The target was an adenylate kinase from the Parcubacteria group: MHGKTFVFFGTVGSGKGTQVKLLREYLSKKDGRECVYAGTGEGFRTILESGSYAGKLLHEKMHRGGLVDDFFANAIVADLLSSKISPEKHLIVDGYPRTVEQSKVFEAMMKFYQHDDIKIIFIELSEEKAMKRTLARGRHDDTPEGLAKRFEEYKNNVIPAMNYFKNKPGYQIFTINGEQTVEDVHKDIIKALNF

The starting binder was a helical minibinder of 92 residues: SEYLKLMEEAKEAYEKVAKQVDYLKEQIDFAGTLLPEHKEEFEEILEEFIEKAFKNAFDEAAVEEAEDDLIDKVWDILEENGAVEAFLKRYF

In silico complex, binder last:
């Protein structure tokens, strides 16, 4: 039995990170397989802190509010997978893909690694609920511009990136109601995945 | 020891809740400047959050539920008085 591949998408403020953590814990207890986590955040931080020419350029672009180029996100994920992926391990991908171009690269990577059962978990909130939760938490971007950019990126890039996989063989999108308690969202994820 | 680990976890939990109280107090105070006639009501909503959050400080989901309850109540008052847009101008 192969390890399973999970890709998390979520409306801004959906608590996606908490659900990733809960699924990792559940899978570990269920079958004892190692779960590889492929998130772009750590890879970006490593490059930013490296002191390299690339890190300096990336820092300047992000400081000016620019979007990180697709090739950077692609390179980080490709590197993580090349060192950690294997057929017996579960894979959770978080924060990637975030554009249609990244989705095309991700699809190519999954074909290369012979992963053909990709489960996309979309945790959905209404725009109003997403805004309420984001304002209530105060954990993300303290500035008005930062918050607005996150909602705009979600709408214009992330949703199309997820929809790229709609009707693609080997990909299933599971839409989960995020307007529930953390426990009930987790239960719905487990139920949808039909373990 | 297990006792010392539990004490450290408790300290971290209460500090996290305290930071949330400071943040939400700022939001409540701002809502009160927009709707001075509802200032006491906003303060009561904050007090309810403080009680629930500290009582359940070890349960992150319960704290988040209390945060959701607070913002829903504040939002309802803002919406009933046409102040949602003004409240959001700090963020958009």
């Amino acid at each position: 039995m192969h390890g399973k591949t999970f890709v998390f998408f979520g409306t801004v403020g959906s608590g996606k990170g908490t659900q990733v953590k809960l699924l990792r814990e559940y899978l570990s207890k269920k079958d004892g397989r190692e779960c590889v986590y492929a998130g772009t955040g750590e890879g970006f931080r490593t490059i930013l802190e490296s002191g390299s020419y690339a890190g300096k350029l990336l820092h300047e672009k992000m400081h000016r509010g620019g979007l990180v180029d697709d090739f950077f996100a692609n390179a980080i994920v490709a590197d993580l997978l090349s060192s950690k992926i294997s057929p017996e391990k579960h894979l959770i991908v978080d924060g990637y893909p975030r554009t249609v171009e990244q989705s095309k690269v991700f699809e190519a990577m999954m074909k290369f690694y012979q992963h053909d059962d990709i489960k996309i978990i979309f945790i959905e909130l209404s725009e109003e609920k997403a805004m309420k939760r984001t304002l209530a938490r105060g954990r993300h971007d303290d500035t008005p511009e930062g918050l607005a950019k996150r909602f705009e990126e979600y709408k214009n890039n992330v949703i199309p990136a997820m929809n790229y996989f709609k009707n693609k063989p080997g990909y299933q999108i599971f839409t989960i109601n995020g307007e529930q308690t953390v426990e009930d969202v987790h239960k719905d994820i487990i139920k949808a995945l039909n373990f | 020891s297990e006792y010392l680990k539990l004490m450290e976890e408790a300290k971290e939990a209460y500090e996290k809740v305290a930071k949330q109280v400071d943040y939400l107090k700022e939001q409540i105070d701002f809502a009160g400047t927009l709707l001075p006639e509802h200032k006491e009501e906003f303060e009561e909503i904050l007090e309810e959050f403080i009680e629930k959050a500290f009582k359940n400080a070890f349960d992150e989901a319960a704290v988040e539920e209390a945060e959701d309850d607070l913002i829903d109540k504040v939002w309802d008052i803002l919406e009933e008085n046409g102040a949602v847009e003004a409240f959001l101008k700090r963020y958009f």

The site centred on a target helix running from E128 to R137. Its charged residues K129, K132, R133 and R137 paired with acids on the binder's third helix, while M131, L135 and A136 met nonpolar side chains. The binder's first helix hydrogen-bonded to the backbone at the end of this target helix. Residues numbered above 100 belong to the target, and lower ones to the binder unless stated otherwise. All structures and effects on binding here are computational judgments from predicted complexes, and none was measured.

In the first step, Q20H/Y23F/E67R rendered the binder far less potent in the prediction, leaving no reliable bound structure. Q20 had hydrogen-bonded to the backbone of A136 and R137, Y23 to that of L135, and E67 had formed a salt bridge with R137. Phenylalanine lacks tyrosine's hydroxyl, and arginine at 67 would face a like charge, so several anchors may have gone together.

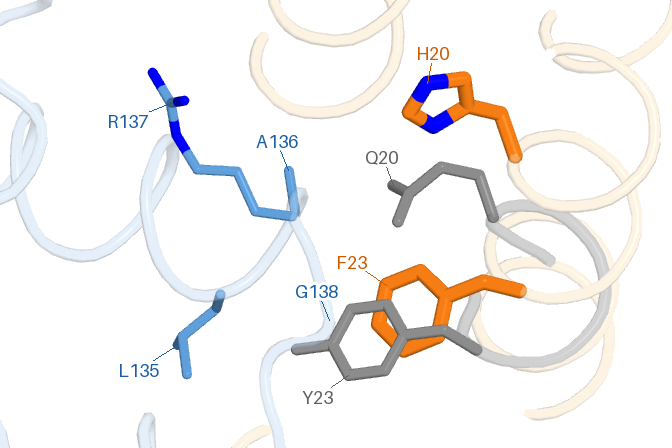
Y23F and Q20H beside L135, A136, R137 and G138, with old side chains in gray, new ones in orange and target residues in blue. These views use one predicted model apiece and draw its polar contacts as dashes; the text counts only contacts that most of the models share.

After E60Y/A61Y/E64Q, the binder was predicted to hold the target much more loosely than the starting design did, again without a dependable placement. E60 had only grazed R139 and A61 had no lasting contact, while E64 had lain against R137 and paired with R139. Two bulky rings may have crowded the third helix, though the substitutions could not be separated.

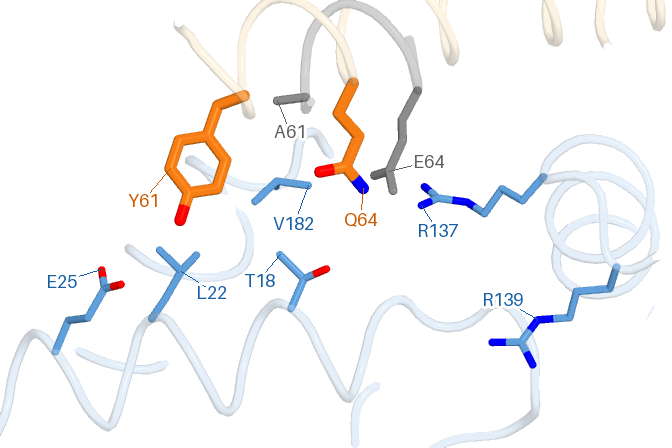
A61Y and E64Q near the target's T18, L22, R137 and R139.

L88F alone greatly hindered predicted binding. L88, on the fourth helix, had rested against M131, and the variant could not be placed with confidence. Both side chains are hydrophobic, so the likely problem was the size or shape of the rigid ring.

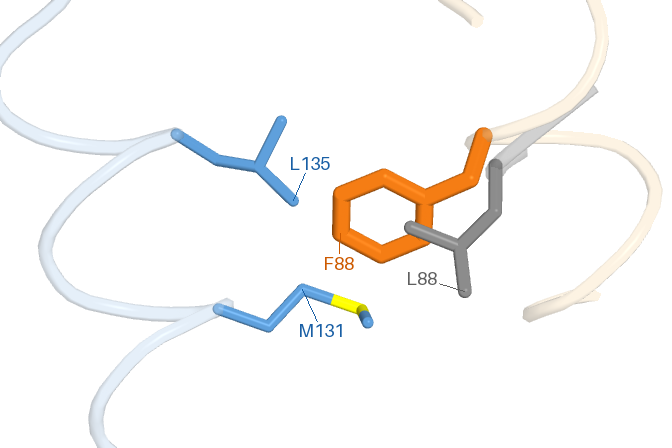
L88F beside the target's M131 and L135.

E47N made the binder more potent in the prediction and was carried forward. Position 47, on the second helix, had no persistent target contact as either residue. I71 gained a contact with L135, but the contacts did not explain how removing this distant charge helped.

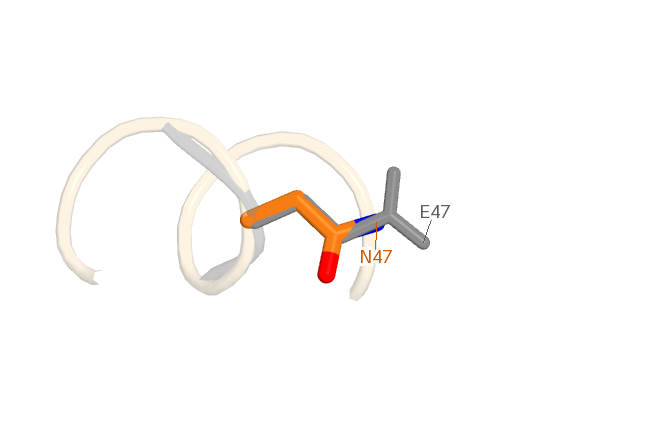
E47N, with no target residue close enough to be drawn.

With Q27I/E65Q/K89R, the binder was modelled as holding on more tightly than the best design so far, and all three were kept. None of the old residues had engaged the target, and among the new ones only I27 brushed L135. Elsewhere, W75 and F87 settled against L135 and E64 paired with R137, while Y91 lost L147. Fuller burial of the hydrophobic L135 may have accounted for the gain.

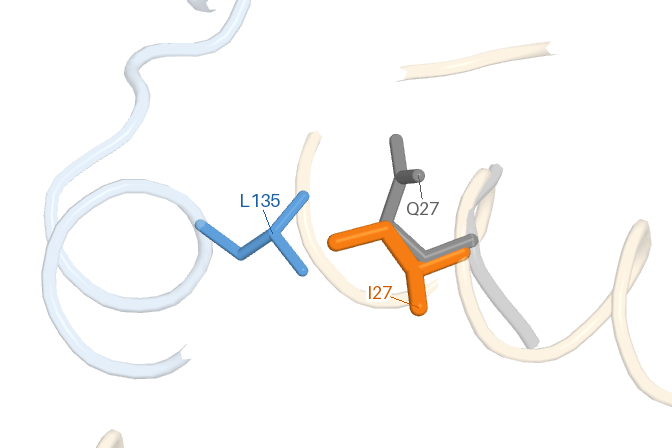
Q27I beside the target's L135.

For this binder, I27V/E67M/F87H/F92L strongly hindered predicted binding, and no trustworthy complex emerged. I27 and F87 had touched L135, F92 had lain among M131, T134, L135, A148 and F151, and E67 had paired with R137. Smaller or more polar side chains probably thinned the cover over L135, and methionine could not keep the salt bridge.

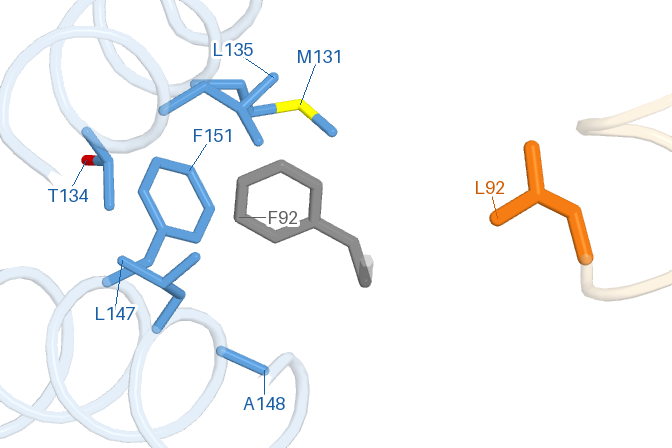
F92L among the target's M131, T134, L135, A148 and F151.

K19N/Y23W/E67W left the binder far less potent by prediction, with its position on the target uncertain. K19 had touched H140. Y23 had hydrogen-bonded to the L135 backbone while fitting against L135, G138, R139, H140 and L147, a setting that may not admit tryptophan. As in the first step, Y23 and the E67 salt bridge were given up together, so their separate worth remained unknown.

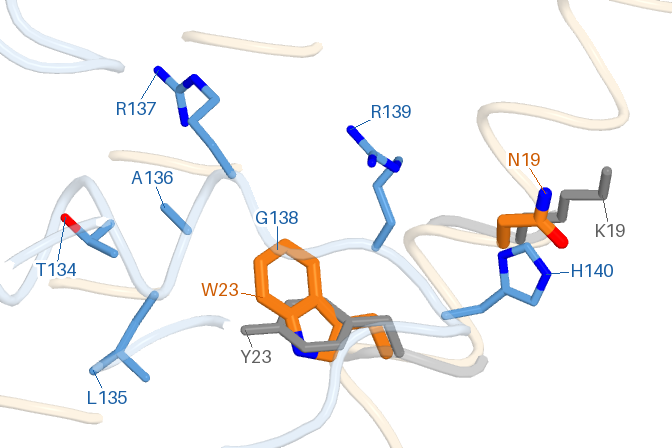
Y23W and K19N beside the target segment from T134 to H140.

After A61G/I71V/D72S/Y91A, the predicted hold was much looser than that of the best design so far. V71 kept the contacts of I71 with K132, L135 and A136, but S72 lost the salt bridges D72 had made with K132 and R133. A91 only skimmed L135 and P144, where tyrosine had sat firmly. Position 61 made no lasting contact either way, although glycine tends to destabilize helices. Lost charge pairing and reduced packing were both plausible causes.

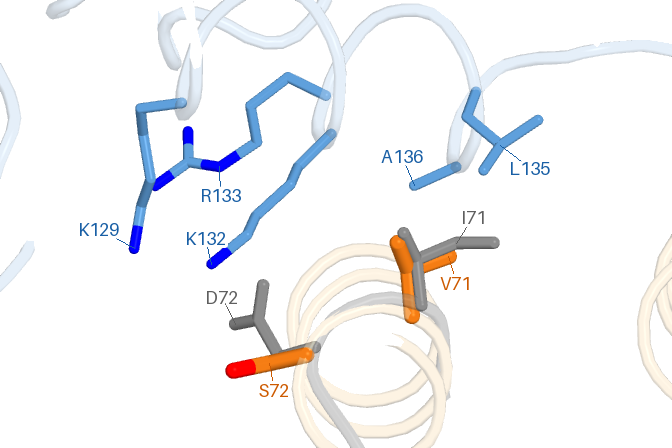
I71V and D72S facing the target's K129, K132, R133, L135 and A136.

D68Y/I71M/Y91F/F92L helped predicted binding and gave a new best design. Y68 gave up the aspartate's salt bridges with R133 and R137 but lay against both and reached V182. An aromatic ring suits arginine, whose flat charged group can stack against it. M71 kept the same partners as isoleucine, F91 only brushed L135, and L92 touched M131, P144 and L147.

The third helix also engaged a further patch, with A61 against the target's L22 and E64 hydrogen-bonded to the target's T18, while the first helix lost some contacts. This wider footprint may have been the benefit. F92L had also been part of an earlier large loss, which showed how little a group's outcome says about one member.

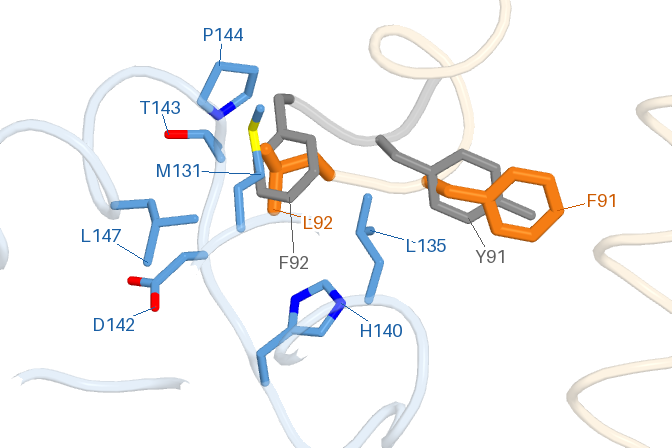
F92L and Y91F near the target's M131, L135, P144 and L147.

K16M/M71N/F87M rendered the binder less potent in the prediction. Position 16 stayed out of contact, and M87 lost the light touch F87 had on L135. M71 had spanned K132, L135 and A136, whereas N71 reached only A136, and W75 also lost M131. A short polar side chain probably suited this nonpolar patch poorly, and a new salt bridge between E79 and K132 did not compensate.

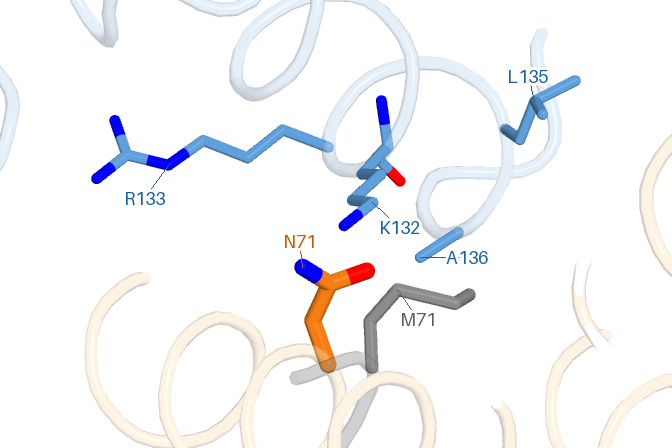
M71N beside the target's K132, R133, L135 and A136.

After Q20R/L24H/E64I, the binder was expected to grip more tightly than the best design so far, and the three were retained. By then Q20 and L24 had been making only faint contact. R20 hydrogen-bonded to the backbone of A136 and R137, despite the like charge of R137, and H24 to that of A136. Both can donate hydrogen bonds to the free carbonyls typical of a helix end, a likely source of the gain. I64 lost the glutamate's hydrogen bond and salt bridge but stayed against the target's T18 and R137, and L88 gained P144.

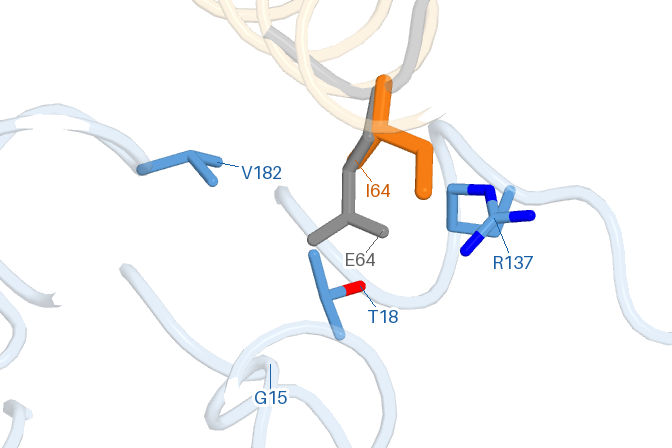
E64I among the target's G15, T18, R137 and V182.

Y3E/I27L/F87L was about neutral for predicted binding and was not kept. None of the three positions had a lasting contact at that point, and the two leucines merely grazed L135. These peripheral positions seemed to contribute little.

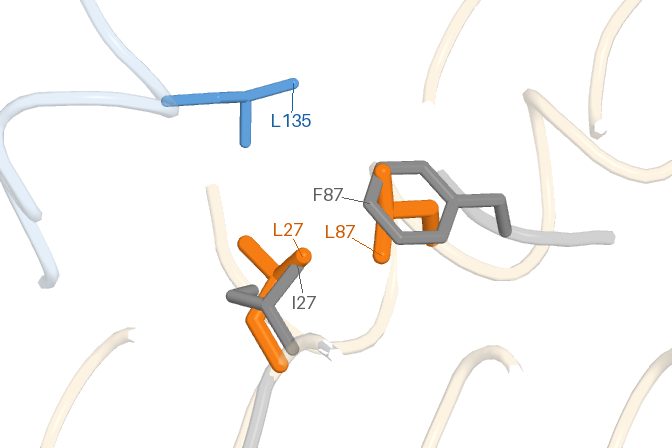
F87L and I27L near the target's L135.

E48D/I64M/E85Q lowered the binder's predicted potency. Positions 48 and 85 remained off the interface, and M64 added V182 to the isoleucine's partners. Y23 and E26 also gained contacts, but R20 lost its backbone hydrogen bonds and E60 its salt bridge with the target's K21. The longer methionine may have shifted the binder, trading well-placed polar bonds for less useful contacts.

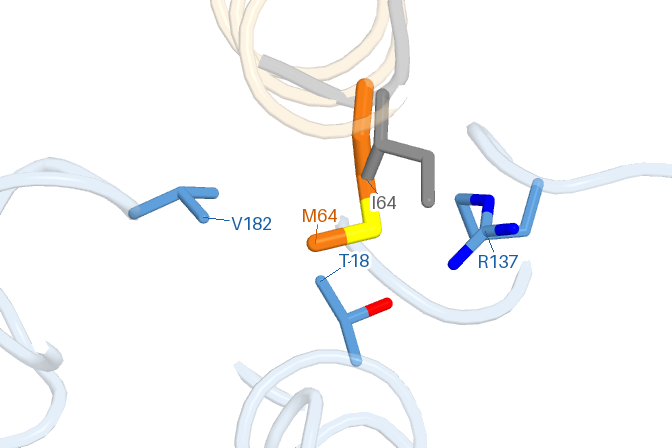
I64M beside the target's T18, R137 and V182.

After I64K alone, the modelled hold was far looser than that of the best design so far. The isoleucine's packing against the target's T18 and R137 gave way to a positive charge next to R137, and the salt bridge between E67 and R137 disappeared. Since both glutamate and isoleucine had been accommodated here, repulsion was the likeliest explanation.

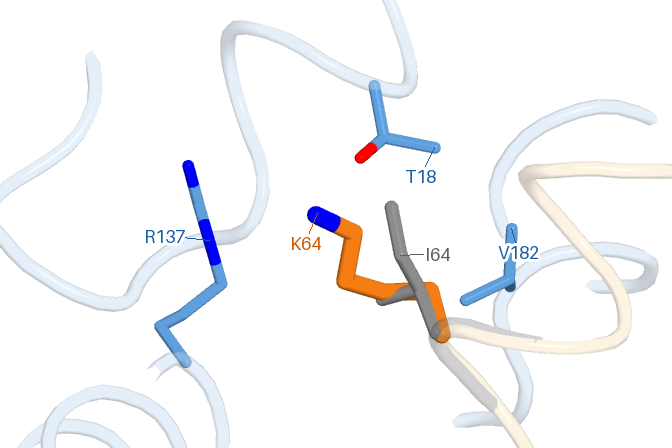
I64K beside the target's T18, R137 and V182.

A86E proved roughly neutral for predicted binding and was left out. Neither residue at this fourth-helix position engaged the target. Y23 gained packing with L135 and L88 lost P144, with no clear net effect.

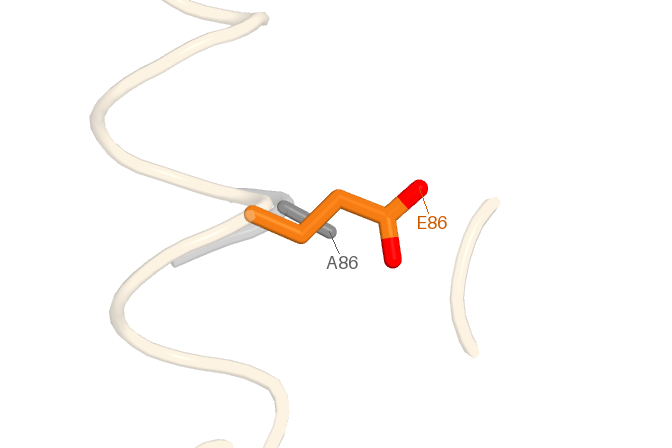
A86E, with no target residue near enough to be shown.

A61R made the binder less potent by prediction. Alanine had rested against the target's L22, and arginine kept that contact while extending to V182 and E183, without forming a salt bridge. W75 gained E128 and L88 lost P144. The long side chain may have disturbed a close fit, so that reaching more residues brought no benefit.

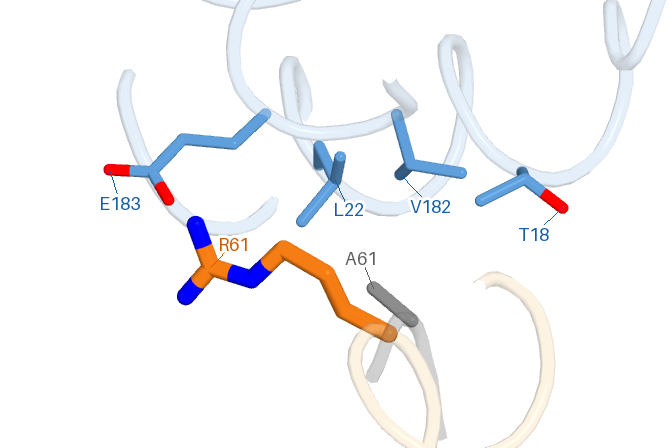
A61R near the target's T18, L22, V182 and E183.

The best design overall combined E47N, Q27I/E65Q/K89R, D68Y/I71M/Y91F/F92L and Q20R/L24H/E64I. It was predicted to bind far better than the start, with a confidently modelled interface.

Its sequence was: SEYLKLMEEAKEAYEKVAKRVDYHKEIIDFAGTLLPEHKEEFEEILNEFIEKAFKNAFDEAAVIQAEYDLMDKVWDILEENGAVEAFLRRFL

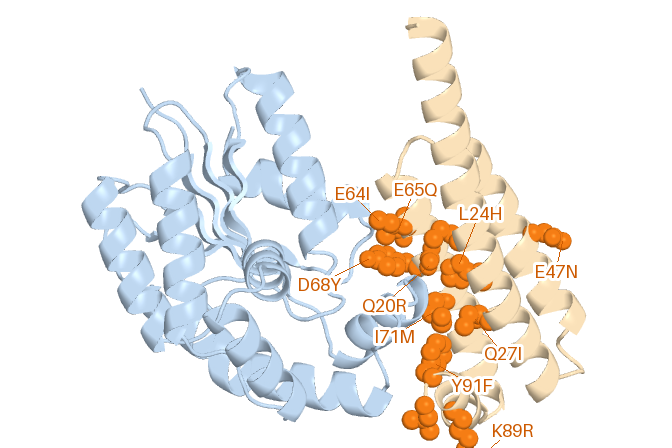
The whole final complex, with the target in pale blue, the binder in pale orange and the side chains that differ from the start as orange spheres.

For this target, the predictions favored hydrogen-bond donors aimed at the backbone of L135 to R137, supplied by R20, Y23 and H24. Along the third helix they favored alanine at 61 against the target's L22, isoleucine at 64 against the target's T18 and R137, tyrosine at 68 against R133 and R137, and a sizeable nonpolar residue at 71 over L135 and A136. Acids complemented this core, with E60 pairing with the target's K21, E67 with R137, and D72 with K129 and K132. Q65 met T181 and V182, W75 lay against K132, and the hydrophobic L88, F91 and L92 covered P144.

The clearest things to avoid, each tested alone, were lysine at 64, phenylalanine at 88 and arginine at 61. Replacing Y23, E67 or D72, or making position 71 short and polar, was also disfavored, though only ever in combination with other substitutions.